Designing a minibinder against an ESAT-6-like protein

The target, an ESAT-6-like protein from Eubacteriales, presents helices on which oily side chains lie close to charged and polar ones. A binder must cover nonpolar surface without burying unpaired charges or crowding its partner. All structures and binding effects here are inferred by computation, not observed in experiments.

Target: MADLINVTPEKLKATASSFQQAGKDVKKTTSDMLQLVRGISSSIWSGEASSIYLGKFNGLDADIAKMCKMIEEESQHLTTIAQEYQLAEEQNKQVAATLKNNVIA

Starting binder, 86 residues: FKELYKFAKKILIEAAKLAIKLMKETDDPDDKKKARKVLRLLKRARKNLNKANPLYKEFNPNPKDDDEDLDKKLDAAMKELEEILN

Folding the sequences together gives this model.
């Protein structure tokens, strides 16, 4: 295994924060792109393929809404994973400290 | 986590495909300017998504499947859009 075994709750939280920021940047950028694409299609409303492009816009709009939902869900999953990992590390420390050689007192 | 990364790439690919289609269907020079902005935004979004990629690999030990295929499709769509605009 090439990955670090001693991943700390601090590292998990930092990773979650970086992922949230990247997700926010992607969300903003995709929203800006959809707005620009709608501007491209305005000349096509008088053109020959408006119904096809309306379908494409509806698909893009739905995909962006889905992405926003997934970003929120994934941010929650990362936070939960960090909390669970921190809890598991705490339990392992307590078990190792108290159960070594059965009894220390 | 893996699904969000793949979904963001799919959205970028679909936006590029739509811009390519509109550029082939329109004669309006203003639409070319808007398409150039879309290309810039696609490049920025890919750069931001690549920032998250090392962190993604730490949480997904076997990430080398469909992600490479999506990167190829995104790159091809961005190149095609760039060629149309030039």
């Amino acid at each position: 295994m090439a990955d670090l075994i001693n991943v700390t709750p601090e590292k998990l939280k930092a990773t979650a924060s970086s992922f949230q920021q990247a997700g926010k940047d992607v969300k903003k950028t995709t929203s800006d792109m959809l707005q620009l694409v709608r501007g491209i299609s305005s000349s096509i409303w008088s053109g020959e393929a408006s119904s096809i492009y309306l379908g494409k816009f509806n698909g893009l709009d739905a995909d962006i809404a889905k992405m926003c939902k997934m970003i929120e869900e994934e941010s929650q999953h990362l936070t939960t994973i960090a909390q669970e990992y921190q809890l598991a590390e705490e339990q392992n420390k307590q078990v190792a400290a108290t159960l070594k050689n059965n009894v220390i007192a | 986590f893996k699904e969000l990364y793949k979904f963001a790439k799919k959205i970028l690919i679909e936006a590029a495909k739509l811009a390519i289609k509109l550029m082939k269907e329109t004669d309006d020079p203003d639409d070319k300017k808007k398409a150039r902005k879309v290309l810039r935004l696609l490049k920025r979004a890919r750069k931001n998504l690549n920032k998250a990629n090392p962190l993604y690999k730490e949480f997904n030990p076997n990430p080398k499947d469909d992600d490479e295929d999506l990167d190829k499709k995104l790159d091809a769509a961005m190149k095609e859009l760039e060629e149309i605009l030039n």

Trial 1. Problem: The starting binder, our current lead, has no reliable placement on the target, so its contacts are unknown. What does F1I + D28S do at two of its loop positions? Solution: Predicted affinity falls. The variant is not reliably placed either, so contacts cannot explain why. Both changes are dropped.

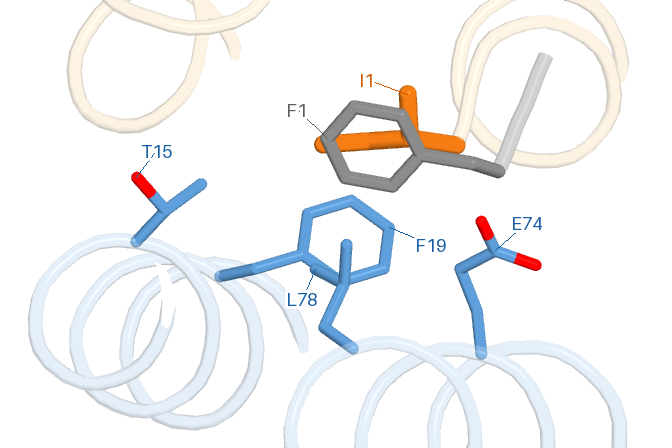
F1I is shown near target Thr15, Phe19, Glu74 and Leu78, with the old side chain gray, the new one orange and target residues blue. The close-ups each come from a single predicted structure, whose polar contacts are dashed; the text counts only contacts that most of the models share.

Trial 2. Problem: Binder Phe1 and Ala15, the latter in the first helix, have no established partners. How does F1H + A15F fare? Solution: Predicted affinity rises sharply, and this becomes the current lead. A defined complex appears, with Phe15 against target Thr30, Met33, Leu34, Val37, Leu60 and Ile64, and His1 hydrogen-bonded to target Glu74. The ring plausibly fills a hydrophobic hollow that alanine cannot, though neither change is tested alone.

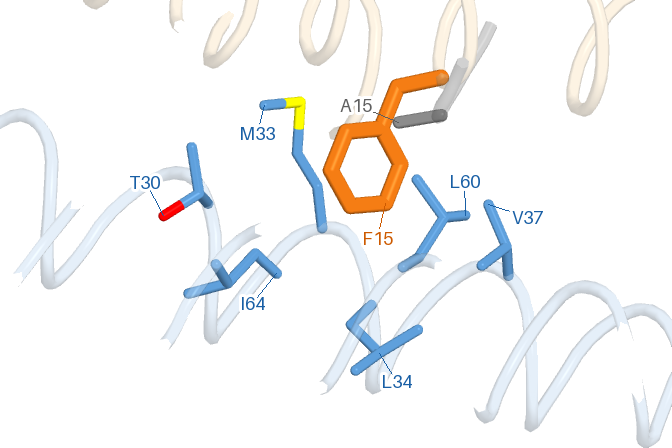
A15F is shown with target Thr30, Met33, Leu34, Val37, Leu60 and Ile64.

Trial 3. Problem: Binder Phe7 rests on target Asp63, Lys66 and Met67, while Lys34, in the binder's second helix, lies along target Leu36 and Ile40. What follows from F7D + K34F? Solution: The pair is predicted to be very damaging, and the binder loses its defined position. Aspartate may give up the ring's packing and repel target Asp63, but Phe34 could also contribute.

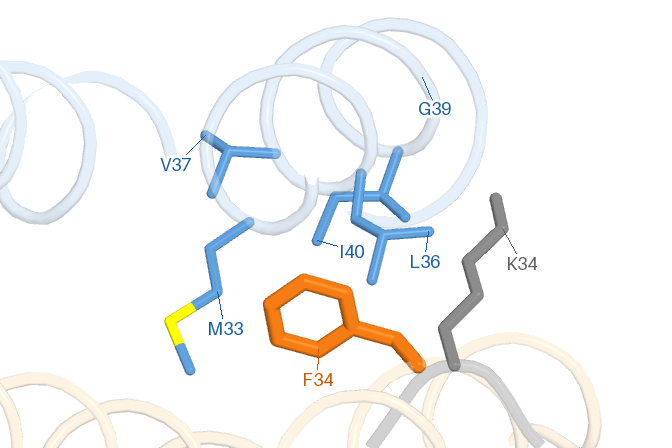
K34F is shown with target Met33, Leu36, Val37, Gly39 and Ile40.

Trial 4. Problem: Binder Phe15 occupies the hollow around target Met33 and Leu60, and binder Val38 touches target Met33 and Leu36. What is the effect of F15W + V38R? Solution: This is expected to be a much weaker binder, with no dependable docking arrangement. Tryptophan may be too bulky, or arginine may bring charge into an oily contact.

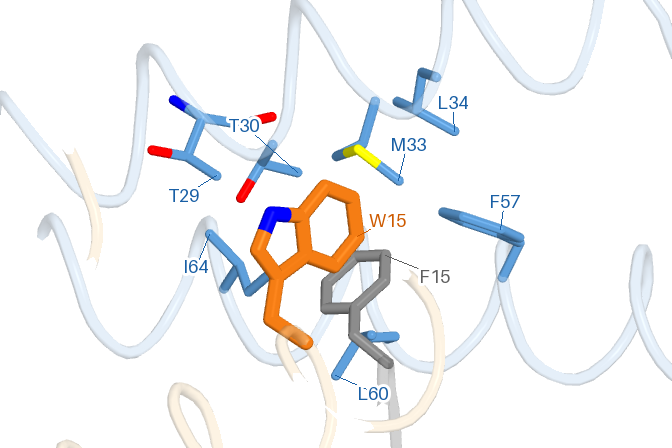
F15W is shown with target Thr30, Met33, Leu34, Phe57, Leu60 and Ile64.

Trial 5. Problem: Binder Glu14 forms a salt bridge with target Lys56, Phe15 sits in its hollow, and binder Leu49 meets target Val26. How does E14R + F15D + L49I compare? Solution: Predicted affinity falls steeply, and no clear complex remains. Asp15 is a likely cause, since burying a carboxylate strips away its water without supplying a partner.

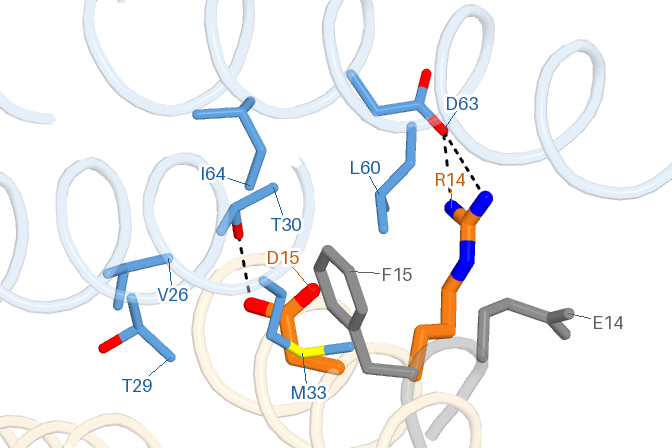
F15D and E14R are shown with target Thr30, Met33, Leu60, Asp63 and Ile64.

Trial 6. Problem: Binder Phe7 covers target Asp63, Lys66 and Met67. Binder Glu25 lies against target Ile44 and Trp45 and hydrogen-bonds to Tyr53, while binder Arg44 pairs with target Asp25. What does F7L + E25A + R44K do? Solution: The modelled interface deteriorates greatly. Leu7 keeps the ring's neighbours, but Ala25 retains only target Ile44, and Lys44 merely grazes target Thr29. The lost polar links may matter, as may a new close approach between binder Lys21 and target Lys56.

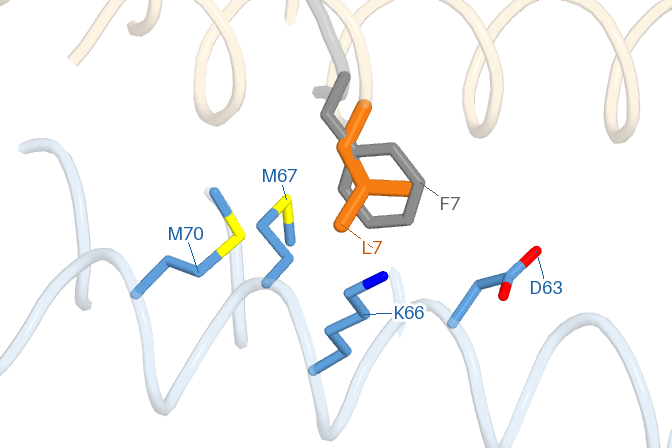
F7L is shown with target Asp63, Lys66, Met67 and Met70.

Trial 7. Problem: Binder Lys21 leans on target Tyr53, and binder Ala35 just brushes target Ile40. What comes of K21G + A35L? Solution: The changes are expected to hurt badly. Leu35 reaches target Ile40, but Gly21 nearly leaves Tyr53, and binder Phe15 and Leu18 both lose target Val37. Glycine may destabilize the first helix, or the larger leucine may nudge it out of place.

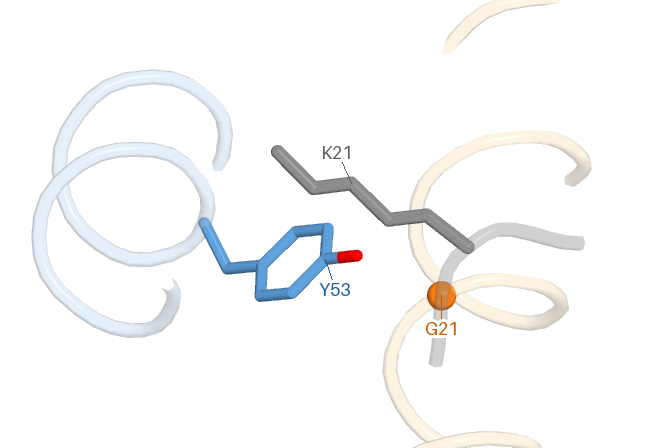
K21G is shown with target Tyr53.

Trial 8. Problem: Binder Leu4 contacts target Phe19, Met70 and Ile71, while binder Asp28 skims target Ser43. Where does L4F + D28N leave the design? Solution: Predicted affinity falls. Phe4 adds target Met67, and Asn28 stays marginal. However, binder Ala8 loses target Met67, binder Ile11 loses target Ile64, and the salt bridge to target Asp25 breaks. The ring may gain its contact by displacing its neighbours.

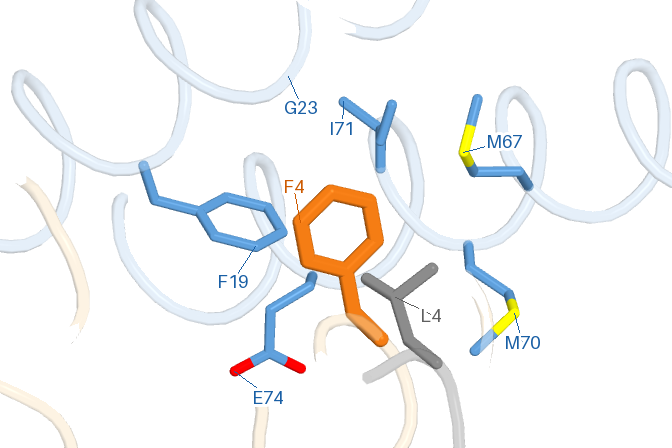
L4F is shown with target Phe19, Met67, Met70, Ile71 and Glu74.

Trial 9. Problem: Binder Ile11 touches target Asp63, Ile64 and Met67, binder Leu18 touches target Val37, Tyr53 and Phe57, and Phe15 lies between them. How does I11V + F15R + L18I fare? Solution: A far weaker binder is expected, and its placement becomes uncertain. Arginine probably suits the oily hollow no better than aspartate, although the flanking changes could also loosen the fit.

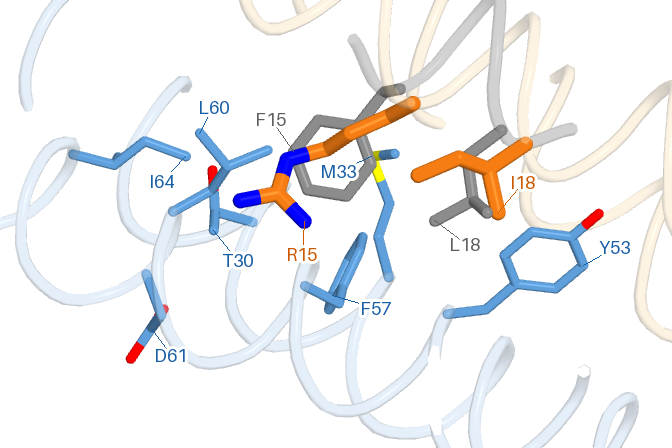
F15R and L18I are shown with target Met33, Tyr53, Phe57, Leu60 and Ile64.

Trial 10. Problem: Binder Leu22 nestles among target Val37, Ile40, Ser41, Ile44 and Tyr53. Binder Leu41 meets target Thr29, Asp32 and Met33. What happens with L22H + L41R? Solution: The modelled interface deteriorates severely, leaving no trustworthy arrangement. Polar histidine may be ill suited to its mostly nonpolar surroundings, or arginine may be too long for position 41.

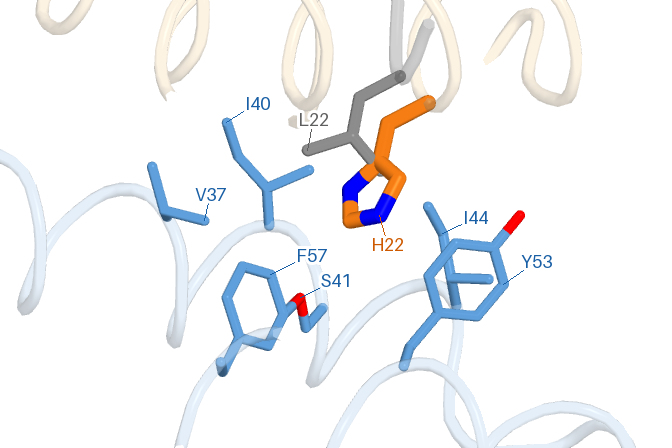
L22H is shown with target Val37, Ile40, Ser41, Ile44 and Tyr53.

Trial 11. Problem: Binder Glu14 pairs with target Lys56, and binder Lys51 scarcely reaches target Ser18. What is the effect of E14R + K51R? Solution: The pair is predicted to be tolerated, with about the same affinity, and the current lead stays. Arg14 lies on target Leu60 and forms a salt bridge with Asp63, while Arg51 finds no lasting partner. One ion pair apparently replaces another, which suggests that E14R was not the main trouble in trial 5.

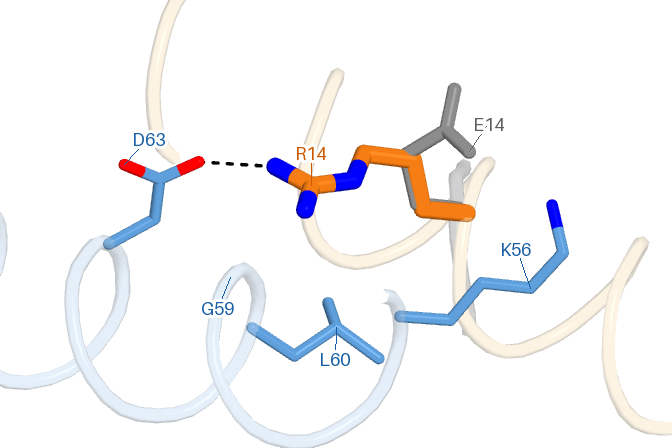
E14R is shown with target Lys56, Leu60 and Asp63.

Trial 12. Problem: Binder Leu22 sits in the patch around target Ile40, binder Ala52 touches target Phe19, and binder Glu58 pairs with target Lys11. What does L22A + A52T + E58R do? Solution: Predicted affinity is essentially unchanged, and the changes are not kept. Ala22 touches only target Ile40 and Trp45, Thr52 keeps Phe19, and Arg58 loses the salt bridge. New hydrogen bonds from binder Asp31 and Lys34 to the backbone of target Ser41 and Gly39, respectively, may compensate.

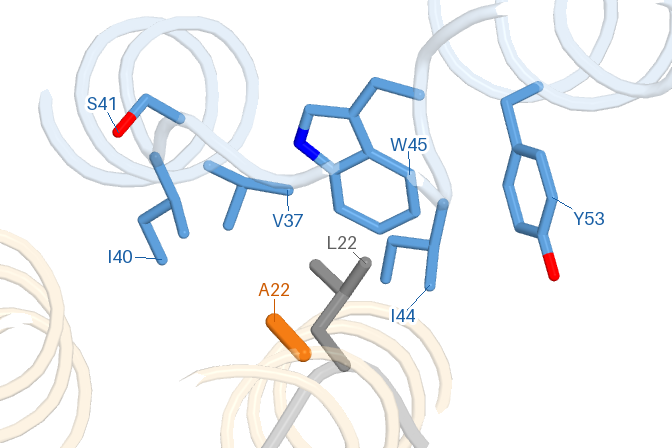
L22A is shown with target Val37, Ile40, Ile44, Trp45 and Tyr53.

Trial 13. Problem: Binder Leu22 lies beside target Ile40 and Tyr53, while binder Asn48 touches target Ala22 and hydrogen-bonds to Asp25. How does L22M + N48D compare? Solution: The pair is predicted to be damaging. Met22 keeps leucine's contacts and adds target Phe57. Asp48, however, sits close to target Asp25, which loses its salt bridge with binder Arg44. Repulsion between the carboxylates is the likelier explanation.

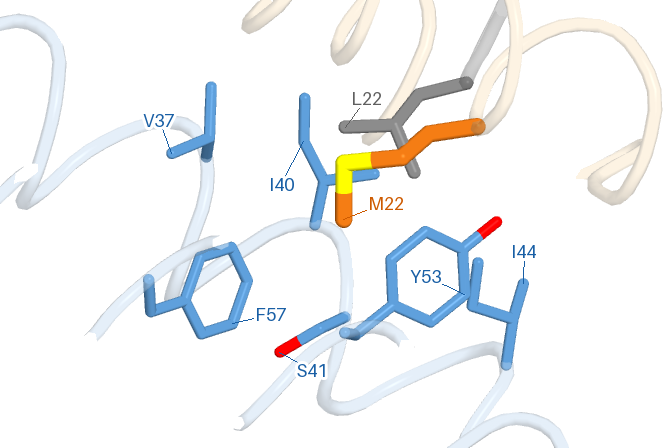
L22M is shown with target Val37, Ile40, Ile44, Tyr53 and Phe57.

Trial 14. Problem: Binder Phe7 covers target Met67, Phe15 fills the hollow, and binder Leu41 rests by target Thr29, Asp32 and Met33. What follows from F7Y + F15H + L41M? Solution: Predicted affinity falls a long way, and the binder shifts. Tyr7 hydrogen-bonds to target Asp63, and Met41 lies on target Asp25, Lys28 and Thr29. His15 hydrogen-bonds to target Thr30 but lacks the contacts with Leu34, Val37, Leu60 and Ile64. The new polar bonds seem a poor exchange for hydrophobic burial.

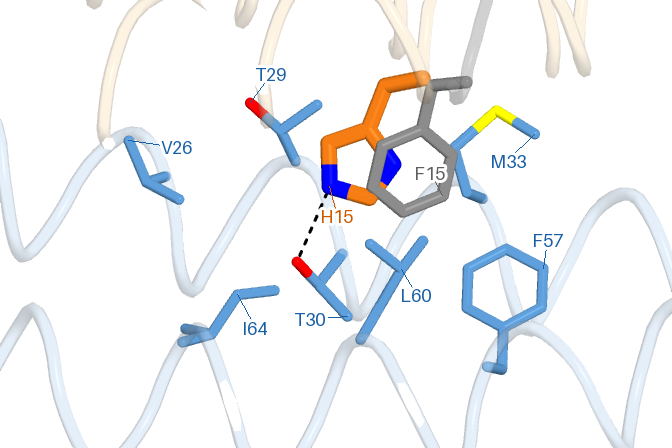
F15H is shown with target Thr29, Thr30, Met33, Leu60 and Ile64.

Trial 15. Problem: Binder Glu25 hydrogen-bonds to target Tyr53, binder Ala45 grazes target Val26 and Thr29, and binder Ala52 meets target Phe19. What comes of E25R + A45S + A52P? Solution: The combination is expected to hurt. Arg25 stays on target Ile44 and Trp45 without the hydrogen bond, Ser45 remains marginal, and Pro52 loses Phe19. Proline may distort the second helix, which would fit the loss of binder Arg44's salt bridge.

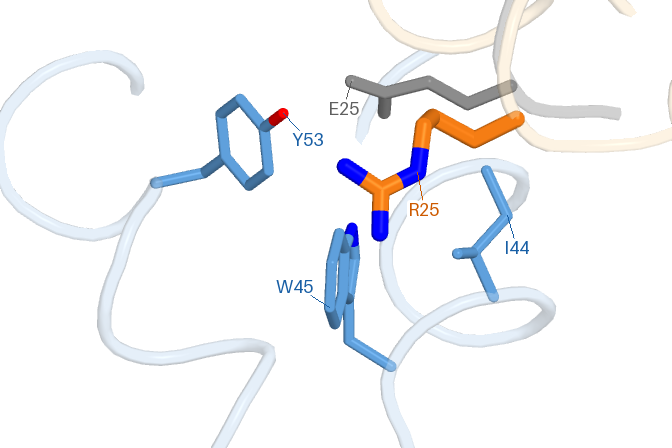
E25R is shown with target Ile44, Trp45 and Tyr53.

Trial 16. Problem: Binder Leu4 and Phe7 together cover target Phe19, Met67, Met70 and Ile71, and binder Glu25 bonds to target Tyr53. How does L4D + F7G + E25R fare? Solution: A weaker binder is expected. Asp4 keeps only target Met70 and approaches the like-charged Glu74, Gly7 makes no lasting contact, and Arg25 again lacks the hydrogen bond. New packing of binder Phe59 on target Leu12 and Thr15 apparently cannot offset these losses.

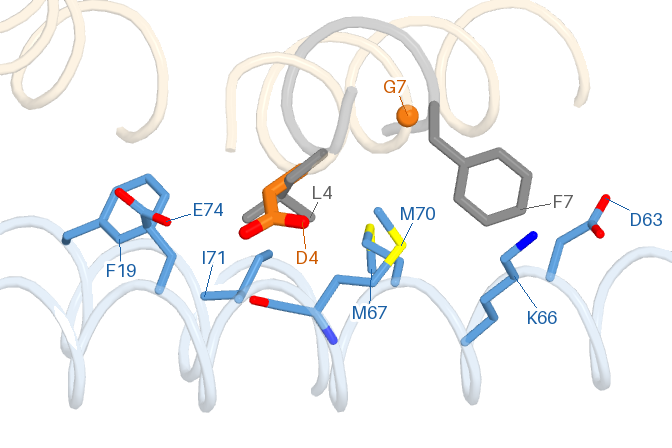
L4D and F7G are shown with target Asp63, Met67, Met70, Ile71 and Glu74.

Trial 17. Problem: Binder Asp28 hardly reaches target Ser43, binder Leu41 contacts target Thr29, Asp32 and Met33, and binder Ala52 touches target Phe19. What does D28K + L41N + A52M do? Solution: The modelled interface improves, and this becomes the current lead. Lys28 hydrogen-bonds to the side chain and backbone of target Ser43, Asn41 keeps Thr29 and Met33, and Met52 spreads across target Phe19, Ala22, Gly23 and Ile71. Nearby, binder Leu55, Tyr56 and Phe59 gain contacts, while His1 stops packing on target Glu74. Longer reach at positions 28 and 52 plausibly helps, but no change is isolated.

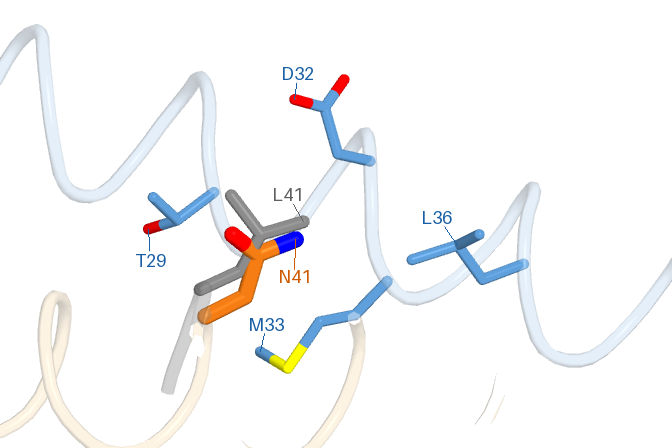
L41N is shown with target Thr29, Asp32, Met33 and Leu36.

The best design overall carries F1H + A15F + D28K + L41N + A52M. It is confidently placed and predicted to bind far more strongly than the start.

Final binder: HKELYKFAKKILIEFAKLAIKLMKETDKPDDKKKARKVLRNLKRARKNLNKMNPLYKEFNPNPKDDDEDLDKKLDAAMKELEEILN

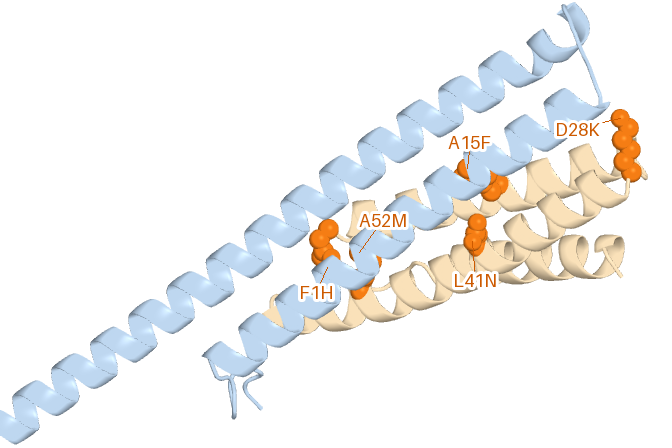
The final complex shows the target in pale blue and the binder in pale orange, with side chains that differ from the start as orange spheres.

The predictions favor two binder helices laid along the target's hydrophobic surface. The clearest preference is phenylalanine at binder position 15, against target Met33, Leu34, Val37, Leu60 and Ile64. Every replacement tried there, always alongside other changes, comes with a large predicted loss. Binder Leu4, Phe7, Ile11, Leu18 and Leu22 extend this nonpolar stripe, although position 22 can shrink to alanine in one combination. On the second helix, the models favor nonpolar side chains at position 38, facing target Met33 and Leu36, and at 52, facing target Phe19, with Leu55, Tyr56 and Phe59 continuing the contact.

At the edges, the predictions favor matched polar groups: binder Arg44 and a neutral Asn48 by target Asp25, Lys28 by target Ser43, and either charge at position 14. They disfavor polar or oversized residues in the central hollow, acids beside target Asp25, Asp63 or Glu74, and glycine or proline within the helices. Because every trial combines changes, these residue-level preferences remain inferences.